# Interface edits in a minibinder designed against RecX

Target, regulatory protein RecX from Candidatus Gottesmanbacteria (possibly a single domain of it): MDDEGLIKAKNYALRLIAIRPRSEREIKDKLTIYLRKKGLPGKLIEVVVSHLKEFDFINDTDFAKWWIMQRGTSAIRGSKIITLELKSKGVSSDIITELLPNPDDNQELEKAKIVISKSLRRKYSSFSPQIVKMKLANLLFRRGFTSQVIKKAIDETIQKS

Starting minibinder, 63 residues: MTEYEMVMLGLAIQLEAALKTYDLWIEFEKAGAPKEIVDGPKEIAKTIASIFKLLYPRRRELQ

Folding the sequences together gives this model.
Amino acid sequence: MDDEGLIKAKNYALRLIAIRPRSEREIKDKLTIYLRKKGLPGKLIEVVVSHLKEFDFINDTDFAKWWIMQRGTSAIRGSKIITLELKSKGVSSDIITELLPNPDDNQELEKAKIVISKSLRRKYSSFSPQIVKMKLANLLFRRGFTSQVIKKAIDETIQKS
Amino acid sequence: MTEYEMVMLGLAIQLEAALKTYDLWIEFEKAGAPKEIVDGPKEIAKTIASIFKLLYPRRRELQ
Repeated sequence: MDDEGLIKAKNYALRLIAIRPRSEREIKDKLTIYLRKKGLPGKLIEVVVSHLKEFDFINDTDFAKWWIMQRGTSAIRGSKIITLELKSKGVSSDIITELLPNPDDNQELEKAKIVISKSLRRKYSSFSPQIVKMKLANLLFRRGFTSQVIKKAIDETIQKS
Repeated sequence: MTEYEMVMLGLAIQLEAALKTYDLWIEFEKAGAPKEIVDGPKEIAKTIASIFKLLYPRRRELQ
């Protein structure tokens, strides 16, 4: 067993974590590339990851909490897009369900209505109601809301004007 | 390199030392040293992990 190789792999992973939180999958993927470039055995990945998990440097719940906070800083976002992002990072469905509301629940509808309200203050006065609905639907889709929430939020908000 | 990156990399160096101490003292435990000998380095490493978590949201403030 190459103790120097293990040390190099641990240090690489620690430097990634020092920059920002990482999911277990991201660390494994980065280590795969690093170890291949260095000509080091792929079996080192599991040793490094197991060690970092023991010391709580890899924790997908903590990563997901950080990701949710990071993604909400600049704009209101729906749970659907954040769920897809967390799944792409390898976070389990159990963790996602614990941390995020159901993407079709009333909290999501209220968020979508707030987004609509803020957008309507800008300027849509030169567009027909049908075009306004289409532009709002596209905005809400980009913000990560479900089709069910988008339709309901627009129907409940635009019908009144 | 930002101030945040310098602080975090400094903590990573201290973490490396704690993990090296843990690995070394595991060998002492196998050779008959008390099991508690590894608890110190382990808790130091976990404390550094907690500090990382406190600093992650402050990245923009430390640039």

The site on RecX is mostly helical. It includes the nonpolar residues L14, I17, A18, F55, F57, W66 and M69, the basic K10, R15 and R20, and the acidic D3, E54, D56 and D62. All structures and binding outcomes described here are computed, and none has been measured.

Each step edits the binder and is compared with the parent, the best design up to that point. The first parent is the starting design, which cannot be placed on the target with confidence.

## 1. L19->N

The edit L19->N ranks far higher than the start and becomes the parent. The binder now has a defined pose, in which N19, on helix 1, hydrogen bonds to target K10 through both backbone and side chain. A polar amide plausibly suits this charged neighbor better than leucine, although there are no reliable earlier contacts to compare.

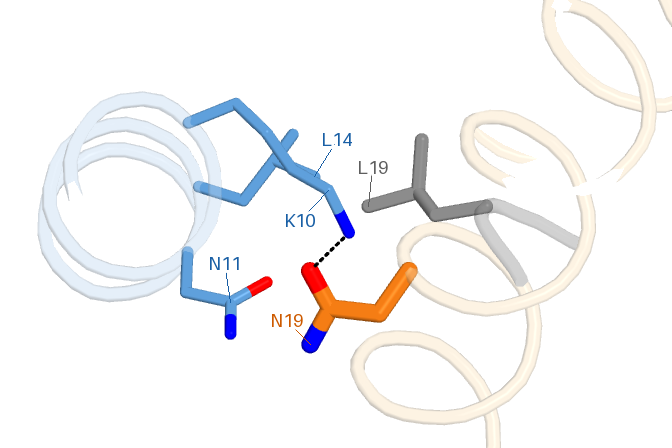
L19->N near target K10, N11 and L14, with the old binder overlaid on the new pose, the old side chain gray, the new one orange and target residues blue. Throughout, dashed lines are the polar contacts of just the one model drawn; the text goes by what most predictions agree on, which may be fewer bonds.

## 2. Y56->L

On helix 2, Y56->L leaves the ranking about level and is not kept. Leucine gives up the tyrosine's hydrogen bond to the backbone of target I17 but still rests against target R20 and P21, suggesting that the bond is dispensable.

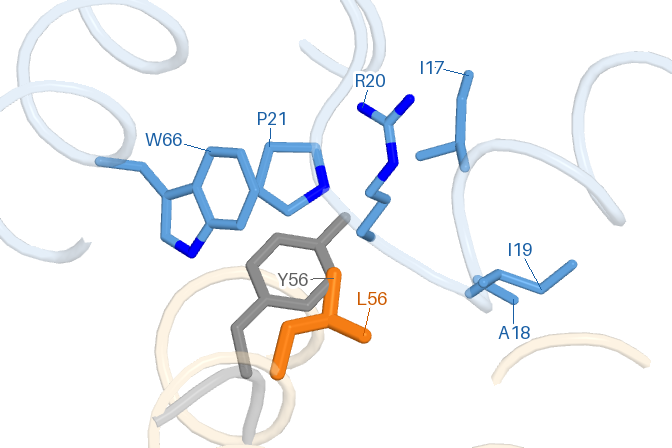
Y56->L beside target I17, R20 and P21.

## 3. N19->K

N19->K is expected to help and is carried forward. Lysine keeps the backbone hydrogen bond to target K10 and trades the side-chain bond for packing against target N11, while binder I26 gains contact with target L6. The added packing may outweigh the cost of bringing a positive charge near target R15.

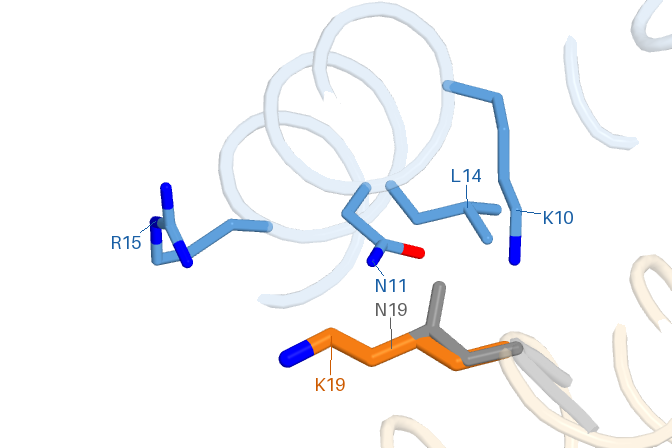
N19->K with target K10, N11, L14 and R15.

## 4. K53->Q, Y56->F and R60->V

Together, K53->Q, Y56->F and R60->V rank far lower and are discarded. No reliable pose remains. In the parent's helix 2, K53 forms salt bridges with target D56 and D62, Y56 hydrogen bonds to the backbone of target I17, and R60 hydrogen bonds to target Q70. The edits remove charges and a hydroxyl at once, so their effects cannot be separated.

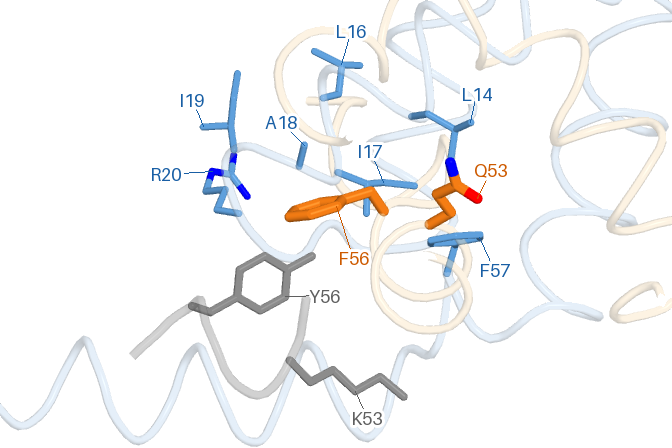
Y56->F and K53->Q, overlaid on the parent's pose, with target I17, A18, R20 and F57.

## 5. D23->Y

D23->Y is expected to hurt greatly, and the parent stays. The helix 1 aspartate forms a salt bridge with target K10, whereas the tyrosine variant cannot be placed confidently. Lost charge pairing is a likely cause, though the bulk of the ring could also matter.

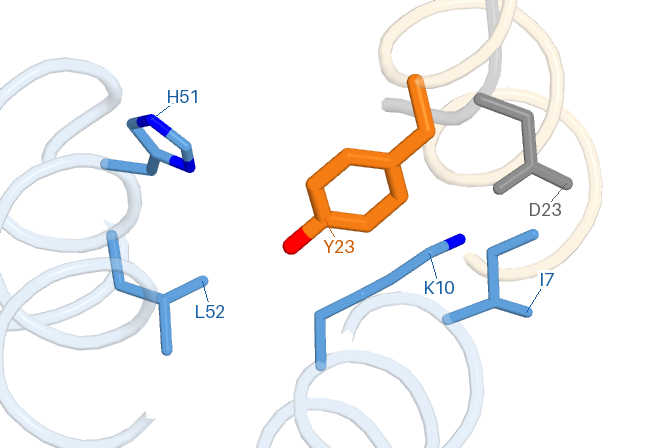
D23->Y, overlaid on the parent's pose, near target I7, K10, H51 and L52.

## 6. K53->E

With K53->E alone, the design ranks far lower and is dropped. The parent's lysine pairs with target D56 and D62, and reversing its charge leaves no dependable pose. Glutamate would presumably be repelled by this acidic patch. The result also makes the lost lysine a plausible contributor in step 4.

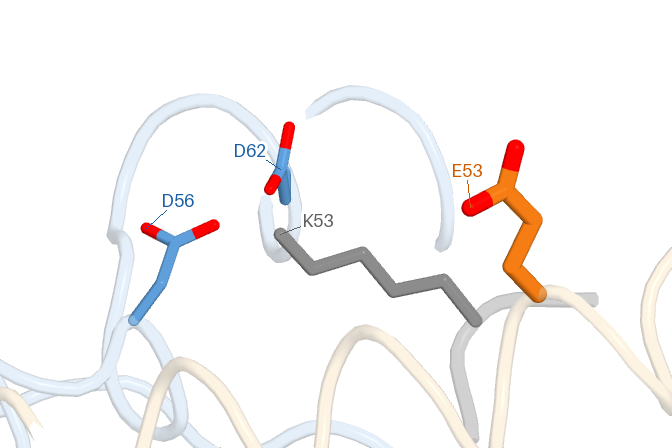
K53->E, overlaid on the parent's pose, beside target D56 and D62.

## 7. L15->D, K19->E and K42->R

The combination of L15->D, K19->E and K42->R ranks far lower and is not retained. Its placement on RecX is uncertain. In the parent, L15 lies against target L14, R15 and A18, K19 meets target K10 and N11, and K42 pairs with target E54. Burying an aspartate against nonpolar side chains could be costly, but this step isolates none of the edits.

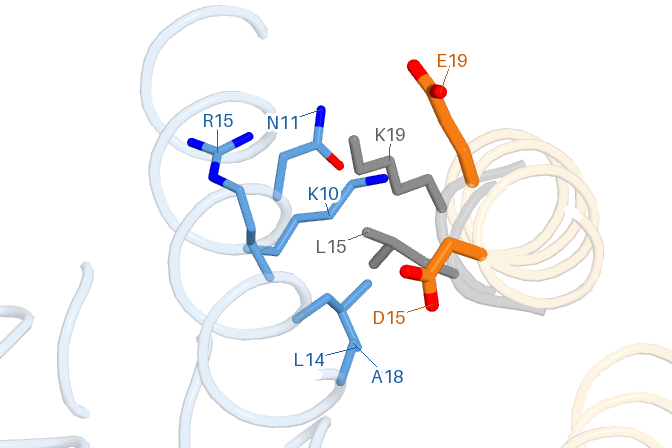
K19->E and L15->D, overlaid on the parent's pose, with target K10, N11, L14, R15 and A18.

## 8. K42->R, F52->Y and K53->R

K42->R, F52->Y and K53->R are jointly expected to hurt, so the parent is unchanged. These helix 2 positions keep their partners: R42 meets target E54 and F55, Y52 meets target I17, A18 and F57, and R53 bridges target D56 and D62. R53 even adds a hydrogen bond to the backbone of target D56. The contacts do not explain the decline.

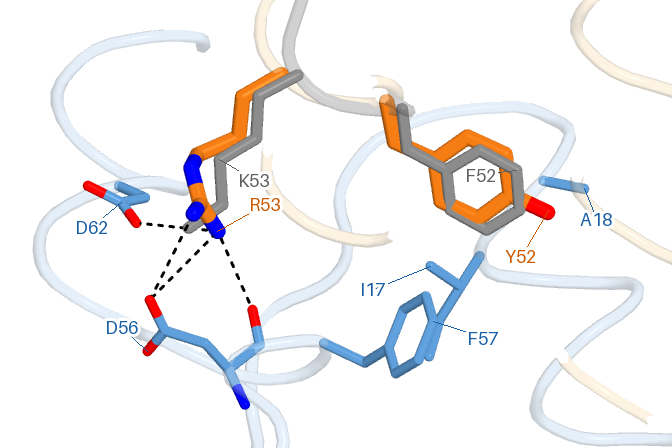
F52->Y and K53->R with target I17, A18, D56, F57 and D62.

## 9. Y56->I

Y56->I makes little difference to the ranking, and tyrosine stays. Isoleucine touches target A18 and R20, giving up target P21 and the hydrogen bond to target I17. Binder K53 also stops packing against target D62. As in step 2, an aliphatic side chain appears adequate here.

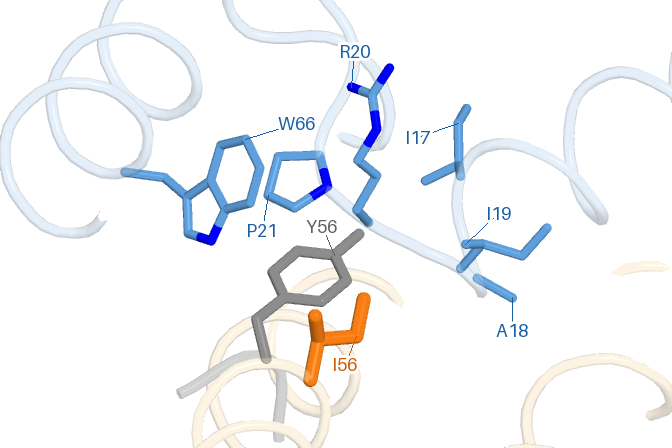
Y56->I beside target I17, A18, R20 and P21.

## 10. K46->L

The helix 2 edit K46->L ranks far lower and is set aside. Either side chain contacts target F55, but elsewhere binder Y22, I26 and F52 lose their packing against target L52, L6 and I17, respectively. These scattered losses suggest that the branched leucine alters how the whole binder sits.

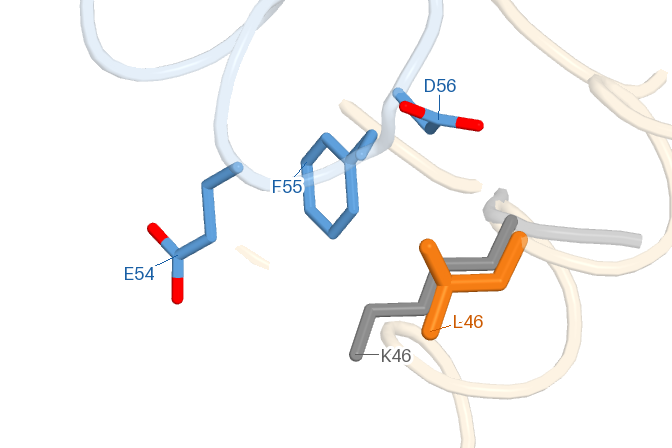
K46->L next to target E54, F55 and D56.

## 11. Y22->F

Removing a helix 1 hydroxyl through Y22->F is expected to hurt, and tyrosine is retained. The ring still lies against target K10, H51 and F55, but loses its hydrogen bond to target H51 and its contact with target L52. Binder R60 also loses its bond to target Q70. The hydroxyl may help hold the ring in position.

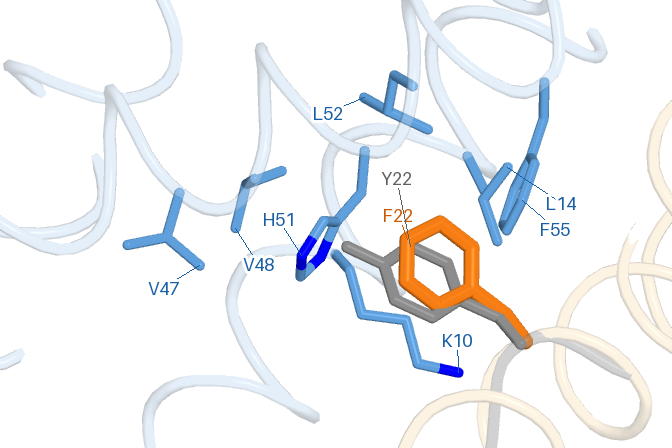
Y22->F among target K10, H51, L52 and F55.

## 12. A49->V

A49->V ranks lower and is not adopted. Like alanine, valine at this helix 2 position touches target D56 and F57. Binder A45 gains contact with target F57, but binder I26, K46 and F52 lose target L6, F55 and I17, respectively. The larger side chain may act as a wedge where the surfaces approach closely.

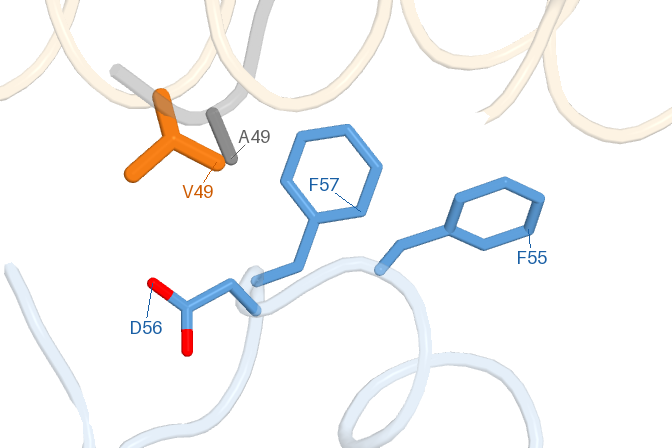
A49->V with target F55, D56 and F57.

## 13. L15->H, Y22->L and R60->K

A design carrying L15->H, Y22->L and R60->K ranks far lower, leaving the parent in place. Binder H15 keeps the leucine's partners but is more polar. Binder L22 loses target H51 and L52 while gaining target L14 and F57, and binder K60 only grazes target Q70 and T73. Losing the hydrogen bond to target H51 echoes step 11, though any of the edits could contribute.

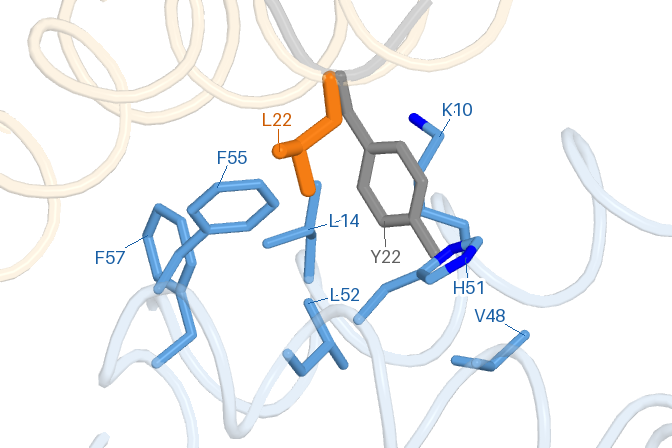
Y22->L among target K10, L14, H51, F55 and F57.

## 14. W25->Y

W25->Y is expected neither to help nor to hurt appreciably, and is not kept. From helix 1, either ring covers target H51 and F55, so the smaller aromatic seems sufficient for this surface.

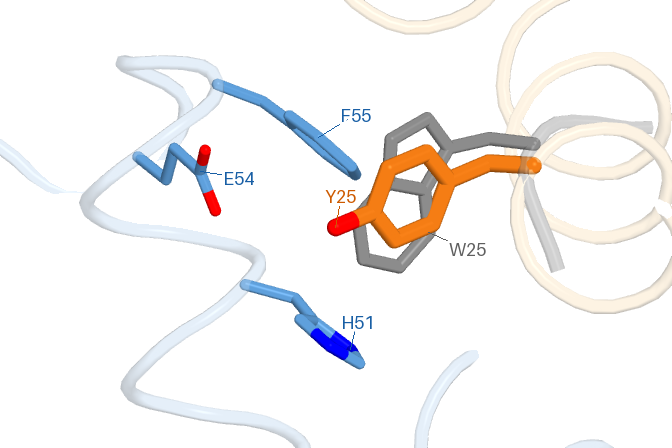
W25->Y beside target H51, E54 and F55.

## 15. R60->I

The ranking holds roughly steady with R60->I, and the parent remains. A hydrogen bond to target Q70 gives way to packing against target W66, and binder K30 gains contact with target D3. Nonpolar contact at the end of helix 2 apparently compensates for the lost polar one.

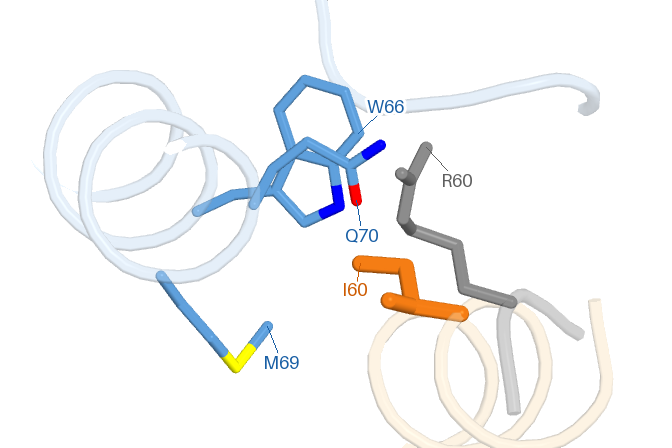
R60->I near target W66, M69 and Q70.

## 16. L15->W

L15->W is expected to hurt substantially and is discarded. Tryptophan on helix 1 meets target L14, R15 and A18, just as leucine does, and binder K19 is no longer close to the like-charged target R15. Neither observation accounts for the drop. The indole may simply be too large to fit well.

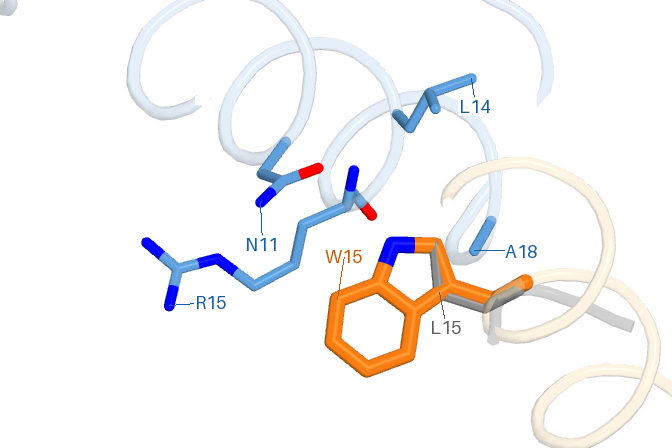
L15->W with target N11, L14, R15 and A18.

## 17. A18->M, K19->R and F52->Y

Combining A18->M, K19->R and F52->Y ranks far lower, and none is carried forward. Binder M18 adds target F55 to the alanine's contacts with target L14 and F57, while binder R19 shifts from target N11 to L14. Binder Y52 gains a hydrogen bond to the backbone of target I17 but loses target A18. All the edits add bulk, so crowding is possible. F52->Y also appears in step 8, but neither step tests it alone.

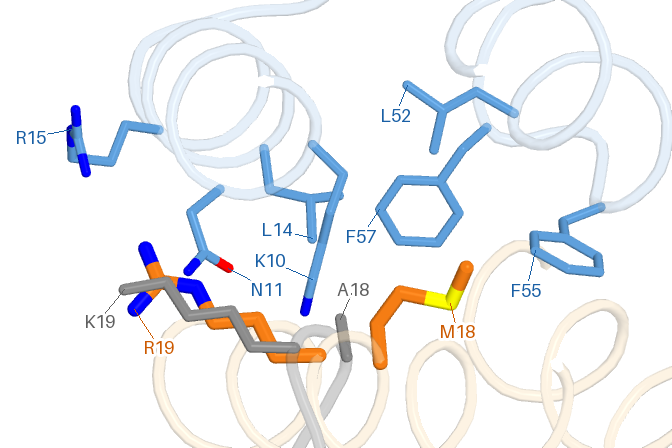
K19->R and A18->M with target K10, N11, L14, F55 and F57.

## 18. A45->L, F52->M and R60->V

With A45->L, F52->M and R60->V, the design ranks higher and becomes the parent. Along helix 2, L45 reaches target F57 as well as F55, and M52 keeps target A18 and F57 while releasing I17. Binder V60 exchanges the arginine's hydrogen bond for packing against target W66, M69 and Q70. Binder Y22, K42 and A49 lose packing against target L52, E54 and D56, respectively.

Better coverage of the target's nonpolar side chains may outweigh these losses, but no single edit can be credited. R60->V also occurs in step 4, showing that an edit from a low-ranking combination can be compatible with a gain.

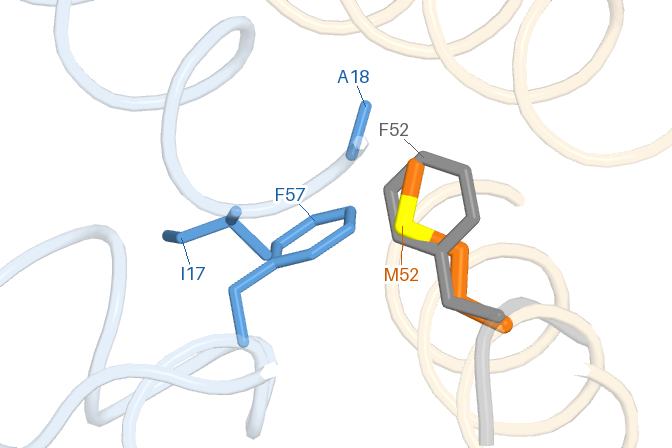
F52->M beside target I17, A18 and F57.

## 19. V60->I

V60->I ranks about the same as the parent, so valine stays. Isoleucine keeps target W66 and Q70 but loses target M69. Together with step 15, this suggests that the position tolerates some variety.

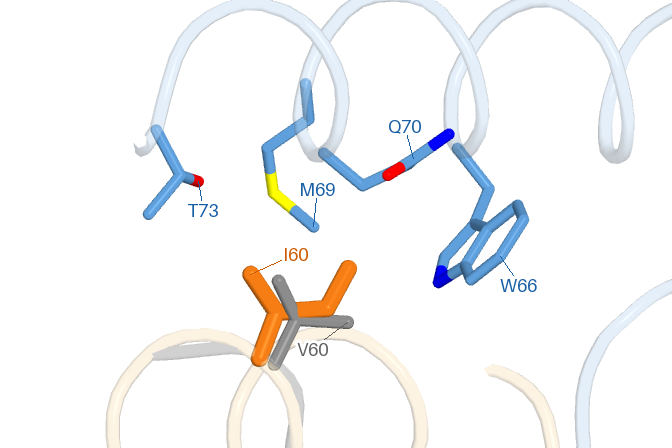
V60->I near target W66, M69, Q70 and T73.

## The final design and what RecX favors

The best design comes from step 18. It carries L19->K, A45->L, F52->M and R60->V, ranks far higher than the start, and has a confidently predicted interface.

Final sequence: MTEYEMVMLGLAIQLEAAKKTYDLWIEFEKAGAPKEIVDGPKEILKTIASIMKLLYPRRVELQ

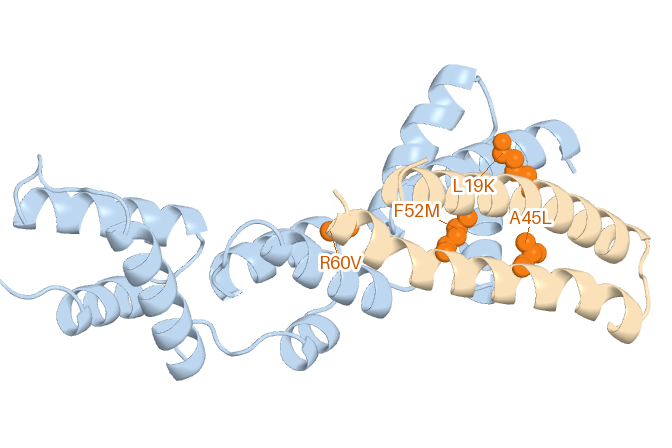
The final complex, with the target pale blue, the binder pale orange and the side chains that differ from the start as orange spheres.

The predictions favor a closely fitted nonpolar center, where binder L15, A18, L45, I48, A49 and M52 cover target L14, A18, F55 and F57. Size appears to matter: leucine is preferred to tryptophan at binder position 15, and alanine to valine at 49. Binder L45, M52 and V60 are supported only as a set.

Around this center, the predictions favor matched polar groups. On the binder, these are aspartate at 23 for target K10, lysine at 53 for target D56 and D62, and tyrosine at 22 for target H51. At binder position 19, lysine ranks above asparagine, which ranks far above leucine. Lysine is also strongly preferred to leucine at 46, even though it lies against target F55.

Other binder positions are more permissive: 25 accepts tryptophan or tyrosine, 56 accepts tyrosine, leucine or isoleucine, and single edits at 60 change little. The predictions argue against disrupting the salt bridges at 23 and 53, removing the hydroxyl at 22, and adding bulk at 15 or 49, even when an edited residue keeps the same target neighbors.